A two-helix minibinder interface with a DUF1273 domain-containing protein

The target was a DUF1273 domain-containing protein from Desulforamulus aeronauticus DSM 10349.

Target sequence: MKEILNQLNAETAATFVAAHMDRYRFGGEEDPPHFRQTQKDLHKTVITMYRETGIYQYLIGIRPGFDLWAAEMILDIIEKNEKIELYCVLPFKNQAHKWSKKNHTRYAQILERSTGVLRFGTGTYFQNCYVSLDAFLVNHAHTLIAVSGKESKPQHHSRLMIDRARDNGNRIIFIA

Starting design: NPIIEALRPEINILYNAVYRVFEEEERAAGGGESEGERREREARREMLVKQLNAALDAHEREMLIALSQ

Predicted complex (target, then binder):
């Protein structure tokens, strides 16, 4: 834990938020045609930010849906650019125990292939543990990549994370 | 971890207060809100987010201290 925290630099780190974190669930809408363009734009953004601004550390809270997809995208990029890093930020110990078998397999592979895993010191779920997780992401990643979606109202979670990032003075990049 | 749980009520209160403002904004999108009402609601949102950030920063500092032991 402490060794990984020493490797992080908020000025060269980014994180993600999606307007609807749960729409990208495994076996659901992760590959709908309208999301394919968003996927291409996200991939290009990661590559461009590395080249132009030196951002290379990605901190991702691992939830089913968008987070799993985003972590897998970063891992694919790492295979072509070993300078890119993925840090999985986990809110409690048994978060995936009730997930589907497919999502549990994705989770295990993501953690194994990642650069590092940060587990918060709670052993079990507690109220607002994901709010605390998002606060850590905002504080330790100076750049927030916000996926808005074209025609849906963003979840309150997404709006709050954007508001908090603005209050913290973070850079925010919007992807449609 | 007792430090994390000791901060939950304050954070939960502020979190819920921000969510109530978001719901007000959604209702106001239907029209009928004056400019002054919009400015006041937006100022409340900014103040609550700032208070929530401060509470979460304090909570994180305590968590990081606990993890270093």
């Amino acid at each position: 834990m402490k060794e990984i925290l020493n490797q992080l630099n908020a000025e060269t780190a980014a994180t993600f938020v999606a307007a609807h974190m749960d729409r990208y669930r495994f076996g659901g809408e992760e590959d709908p045609p309208h999301f394919r363009q968003t996927q291409k734009d996200l991939h290009k953004t990661v590559i461009t930010m590395y080249r132009e601004t030196g951002i290379y550390q990605y901190l991702i809270g691992i939830r089913p849906g968008f987070d799993l997809w985003a972590a897998e995208m970063i891992l694919d990029i790492i295979e072509k650019n070993e300078k890119i890093e993925l840090y999985c930020v986990l809110p409690f110990k048994n978060q995936a125990h009730k997930w589907s078998k497919k999502n549990h397999t994705r989770y295990a592979q993501i953690l194994e292939r990642s650069t590092g895993v940060l587990r918060f010191g709670t052993g079990t779920y507690f109220q607002n543990c994901y709010v605390s997780l998002d606060a850590f992401l905002v504080n330790h990643a100076h750049t927030l990549i916000a996926v808005s979606g074209k025609e849906s109202k963003p979840q309150h979670h997404s709006r709050l994370m954007i508001d908090r990032a603005r209050d913290n003075g973070n850079r925010i990049i919007f992807i449609a | 971890n007792p430090i994390i749980e000791a901060l939950r009520p304050e954070i939960n209160i502020l979190y819920n207060a921000v969510y109530r403002v978001f719901e007000e904004e959604e209702r106001a999108a239907g029209g009928g809100e004056s400019e002054g009402e919009r400015r006041e609601r937006e100022a409340r949102r900014e103040m609550l987010v700032k208070q929530l950030n401060a509470a979460l920063d304090a909570h994180e500092r305590e968590m990081l201290i606990a993890l270093s032991q």

The 69-residue binder lay against the target with two helices. On the first, Y15, Y19 and F22 covered a patch formed by target V131, H156, R159 and L160. The second ran from R45, paired with target D163, past L56 on target V131, S132 and A135, to L67 on target M1. All structures and outcomes described here are computational predictions, untested by experiment. Substitutions are always in the binder, and residues numbered above 100 belong to the target.

1. The first step was V18->I/L67->Q. V18, on the first helix, had grazed L160, and L67 had rested on target M1. Versus the starting design, the variant was probably the stronger binder, and it became the incumbent, the best design so far. I18 packed against L160, while Q67 kept target M1 and hydrogen-bonded to the backbone of R119 and G121. Either the fuller packing or the polar anchoring could have helped.

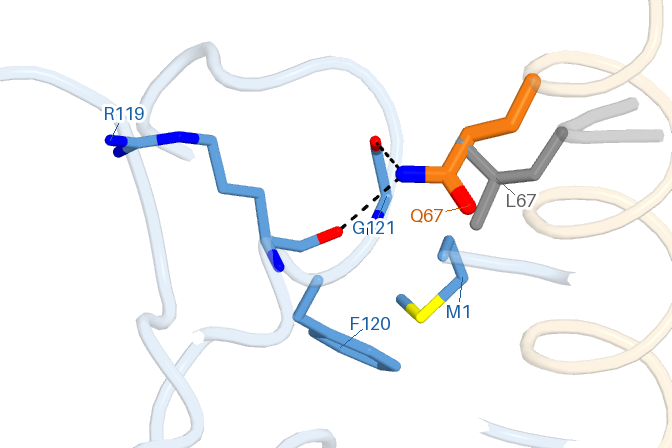
L67->Q, with the old side chain gray, the new one orange, and target M1, R119, F120 and G121 blue. In every panel, a dashed line is a polar contact in that particular model; only those that persist from model to model count as bonds in the text.

2. Q67->A removed the amide that bonded to that backbone. The predicted consequence was preserved binding, and the incumbent kept Q67. Alanine only brushed G121, so those hydrogen bonds seemed dispensable, and I18 or the loss of leucine may have explained the earlier gain.

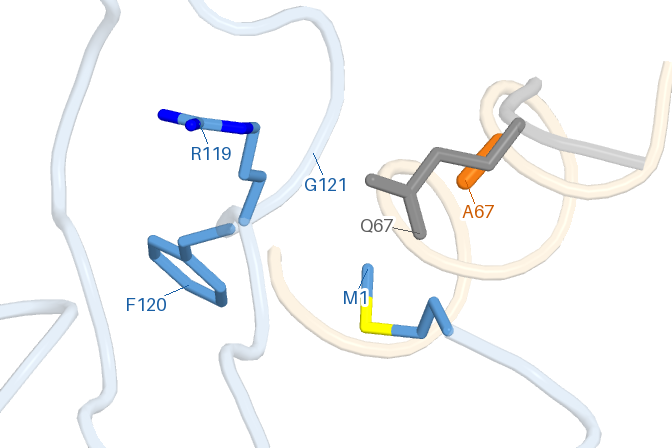
Q67->A beside target M1, R119, F120 and G121.

3. F22->V/L52->E changed a residue on each helix. Both had touched L160, and F22 also H156 and R159. Introducing the pair sharply lowered the predicted affinity, and it was dropped. The variant could not be placed reliably on the target. A carboxylate beside nonpolar L160 may have been costly, but its effect could not be separated from the valine's.

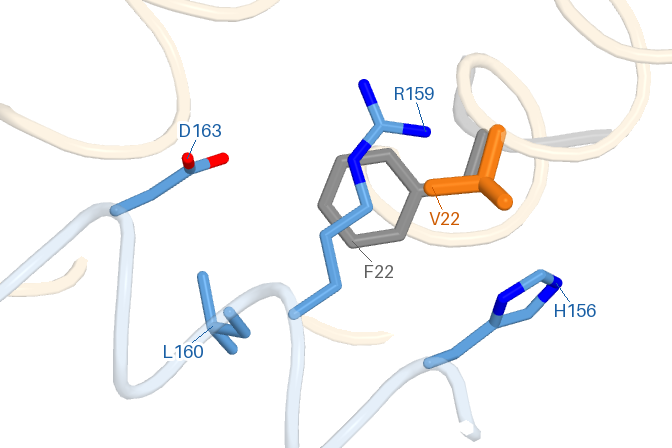
F22->V, overlaid on the earlier pose, with target H156, R159, L160 and D163.

4. Y19->L replaced a first-helix ring that lay against H156. With leucine in place, modelled binding stayed about level, and Y19 was retained. Leucine met the same histidine, suggesting that this contact did not require an aromatic ring.

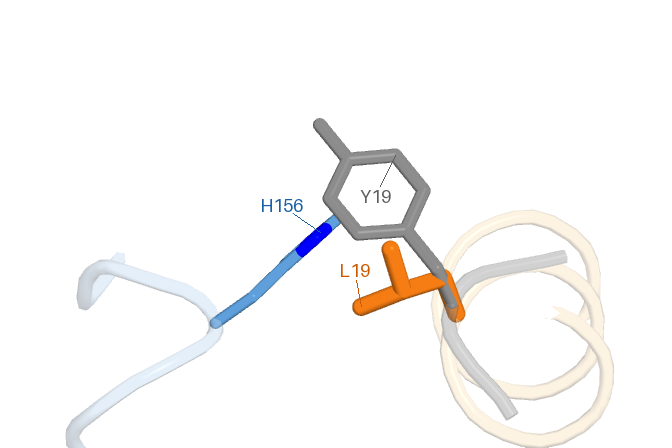
Y19->L next to target H156.

5. V49->L enlarged a second-helix residue that by now only skimmed L160. Versus the incumbent, this variant was probably the stronger binder, and it was carried forward. Leucine touched L160 and D163 lightly. Its longer reach may have helped, though such faint contacts hardly explained the gain.

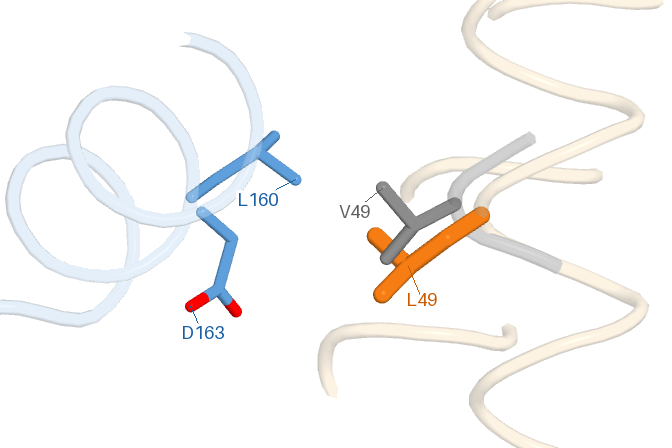
V49->L near target L160 and D163.

6. E60->D shortened a second-helix side chain that leaned on F136 and hydrogen-bonded to N139 and H140. The computed consequence was greatly weakened binding, and E60 stayed. No dependable bound arrangement emerged. Glutamate's extra methylene plausibly let its carboxylate reach those partners more comfortably.

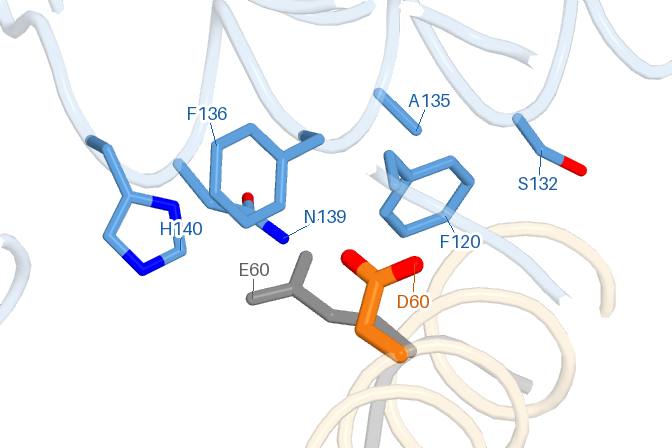
E60->D among target F136, N139, H140 and their neighbours.

7. N53->D put a charge midway along the second helix, where asparagine had packed against R164 and hydrogen-bonded to it. Introducing it steeply lowered the expected affinity, and it was discarded. The binder shifted, leaving D53 in glancing contact with Q155 and H156, and the hydrogen bonds from D57 to N139 and from Q67 to G121 disappeared. A short carboxylate may have sat poorly near the acidic D163 and D167.

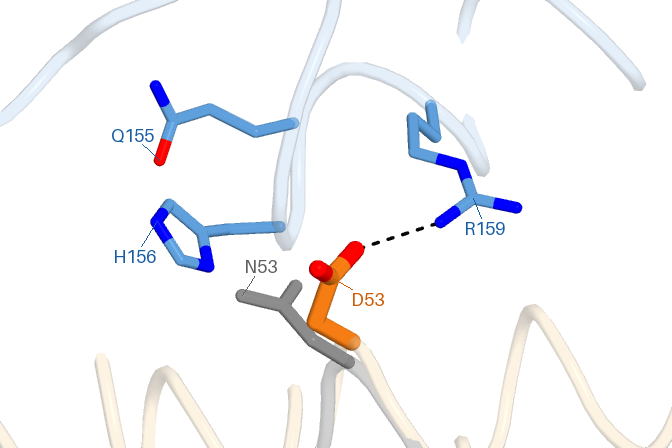
N53->D, with the earlier binder overlaid on the variant's pose, near target Q155, H156 and R159.

8. E60->Q kept the length but removed the charge of the residue facing F136, N139 and H140. With glutamine in place, predicted binding fell, and the incumbent stood. Q60 lay against F120 and F136 and still bonded to N139, but no longer to H140. The histidine apparently preferred a carboxylate partner.

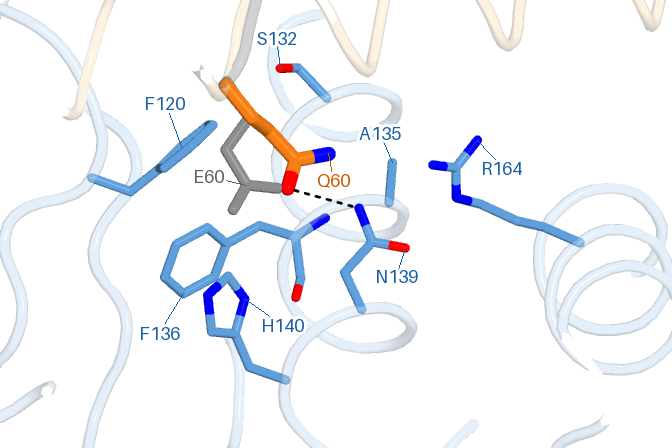
E60->Q with target F120, F136, N139, H140 and surrounding residues.

9. F22->D exchanged the first-helix ring covering H156, R159 and L160 for a small acid. Against the incumbent, the variant was predicted to be the stronger binder, and it took over. D22 formed a salt bridge with R159, while Y15 and I18 gained packing on H156, and I18 on L160. Charge pairing probably suited this site, with neighbours supplying the nonpolar cover. Since the ring was expendable, suspicion for step 3 moved toward L52->E, although valine could not have made this bridge.

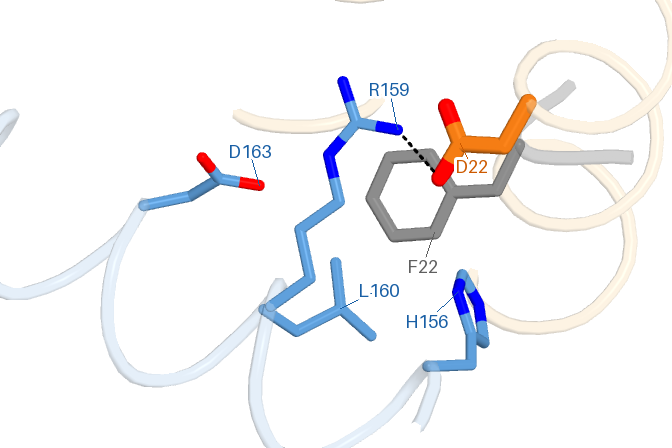
F22->D facing target H156, R159, L160 and D163.

10. N53->E placed a longer, acidic side chain where asparagine bonded to R164. The modelled consequence was essentially unchanged binding, so N53 remained. Glutamate lacked the hydrogen bond but lay against R164 and D167, despite the latter's like charge. Charge alone therefore could not explain step 7; the longer chain perhaps had more freedom to position its carboxylate.

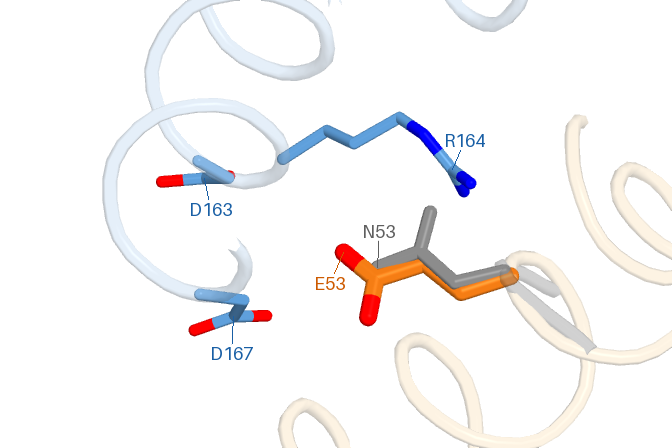
N53->E beside target D163, R164 and D167.

11. E25->D/N53->D altered a first-helix salt bridge to R159 together with the hydrogen bond to R164. Introducing both greatly lowered the computed affinity, and neither was kept. D25 had no stable target partner, while D53 paired with R164 but sat close to D167. Lost reach and repulsion could both have contributed, and aspartate at 53 had already fared badly alone.

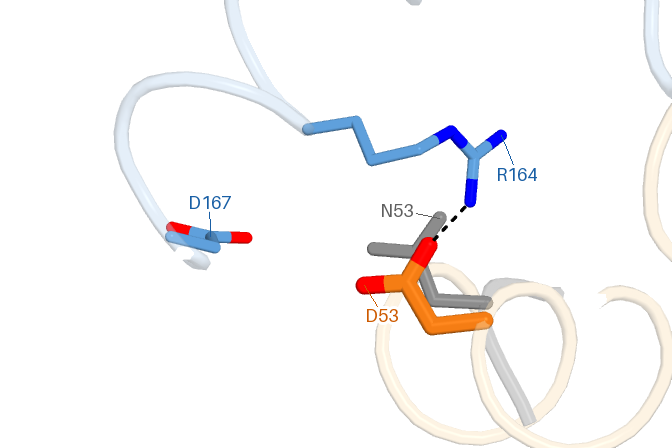
N53->D with target R164 and D167.

12. Y19->F/E60->D removed a hydroxyl from the ring on H156 and shortened the acid at F136, N139 and H140. With these in place, expected binding fell, and the pair was set aside. Both residues kept their partners, but I18 lost H156, L64 lost target M1, and Q67 lost its bond to G121. Given step 6, aspartate was the likelier cause, perhaps holding its contacts at the expense of the fit elsewhere.

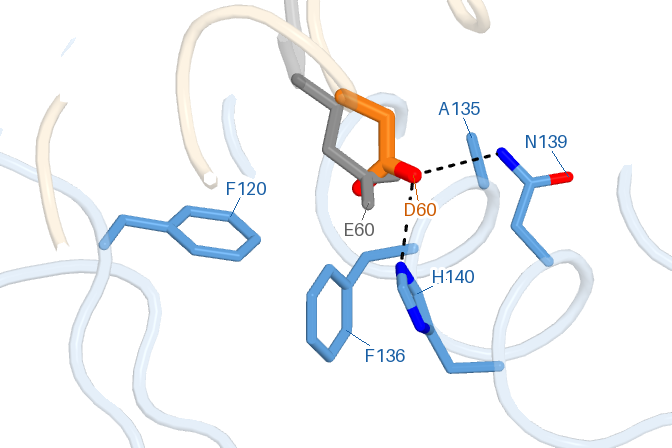
E60->D near target F120, A135, F136, N139 and H140.

13. N53->Q/L56->F enlarged two second-helix residues, the first bonded to R164 and the second seated on V131, S132 and A135. Versus the incumbent, the variant was probably the weaker binder, and it was not adopted. Both new side chains kept the same partners, so the contacts offered no explanation. Crowding by the ring was possible, but neither substitution was tried alone.

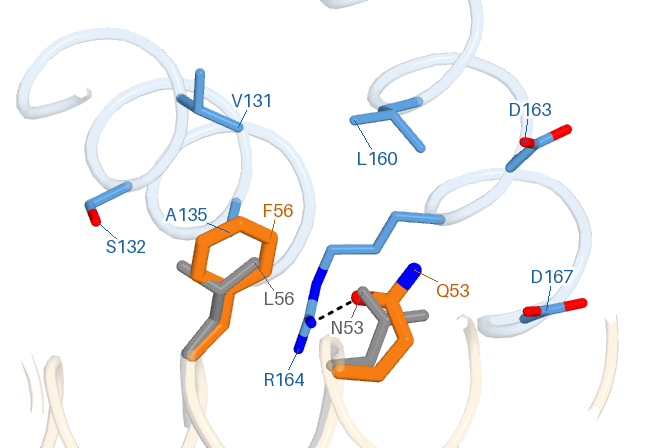
N53->Q/L56->F with target V131, S132, A135, R164 and nearby residues.

14. R45->H/H59->Y also changed the second helix. R45 had formed a salt bridge with D163, close to the like-charged R159, and H59 had rested on F126. The predicted consequence was much weaker binding, and the incumbent held. H45 made no lasting target contact, whereas Y59 spread over F120, F126 and S132. Packing by I18 on L160 and L49 on D163 was lost. The missing salt bridge was a plausible cause, though tyrosine's bulk could also have disturbed the fit.

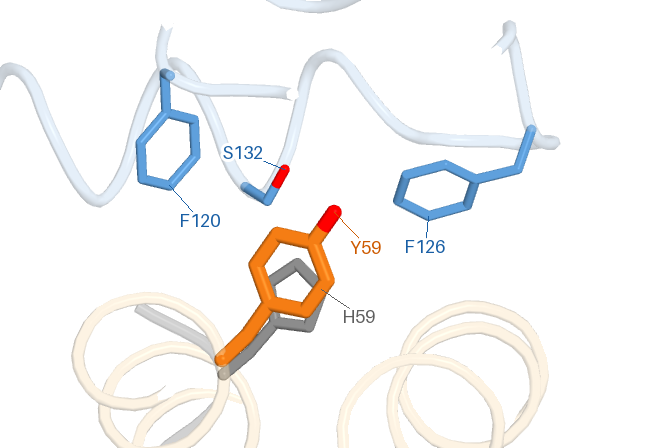
H59->Y against target F120, F126 and S132.

15. M63->L put a branched side chain where methionine, late in the second helix, lay on F120 and G121. Introducing it kept the modelled affinity about the same, and M63 stayed. Leucine covered the same residues, suggesting that a similar nonpolar volume sufficed.

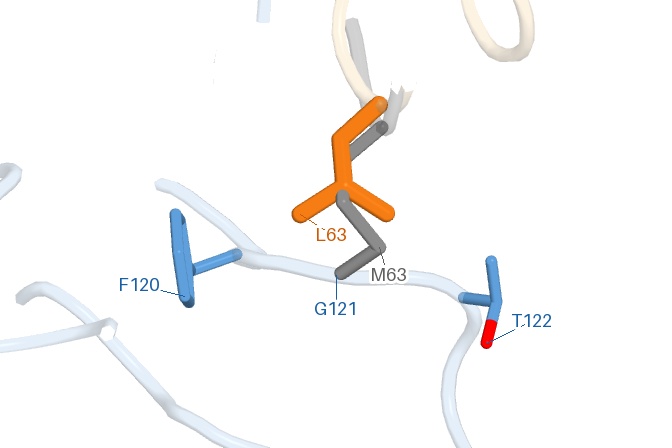
M63->L beside target F120, G121 and T122.

16. L56->V trimmed the side chain seated on V131, S132 and A135. With valine in place, computed binding fell, and L56 was retained. V56 reached only A135 and was probably too short to span the patch.

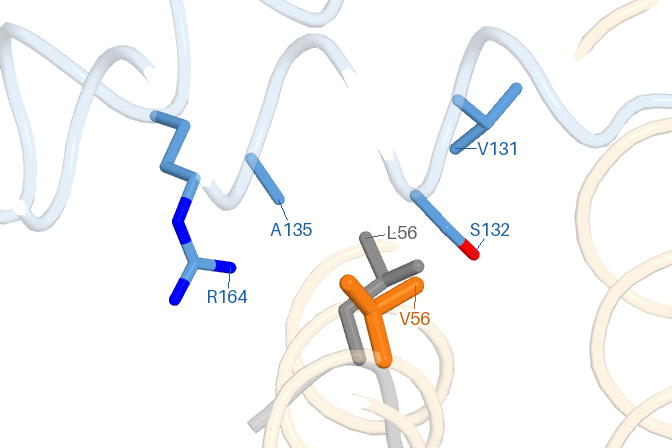
L56->V with target V131, S132, A135 and R164.

The best design overall was the incumbent from step 9, which carried V18->I/F22->D/V49->L/L67->Q. It was predicted to bind far better than the starting design, through a confidently modelled interface.

Final design: NPIIEALRPEINILYNAIYRVDEEEERAAGGGESEGERREREARREMLLKQLNAALDAHEREMLIAQSQ

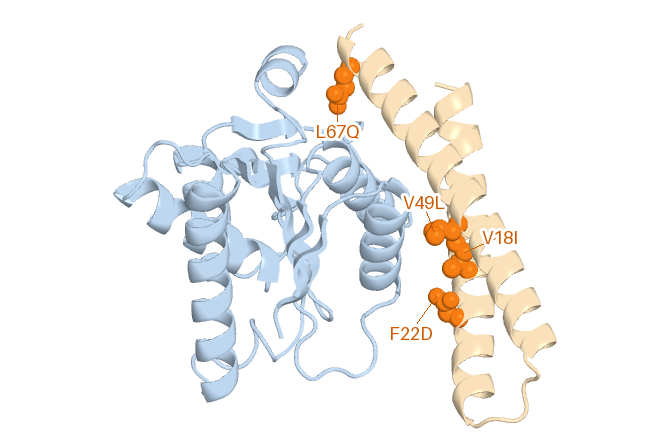
The final complex, with the target pale blue, the binder pale orange, and side chains that differ from the start as orange spheres.

For this target, the predictions favored nonpolar packing flanked by well-placed polar groups. Binder Y15, I18 and L52 covered L160, leucine surpassed valine at 49, and L56 spanned V131, S132 and A135. Around them, the acids D22 and E25 met R159, R45 met D163, and N53 and D57 engaged R164. Position 60 did best with both the length and the charge of glutamate, facing N139 and H140. Leucine at 19 or 63, glutamate at 53 and alanine at 67 were tolerated.

The predictions disfavored aspartate at 53 or 60, glutamine at 60 and valine at 56. An acid at 52, a shorter acid at 25, rings at 56 or larger ones at 59, and loss of R45 were also suspect, though each was seen only alongside another substitution.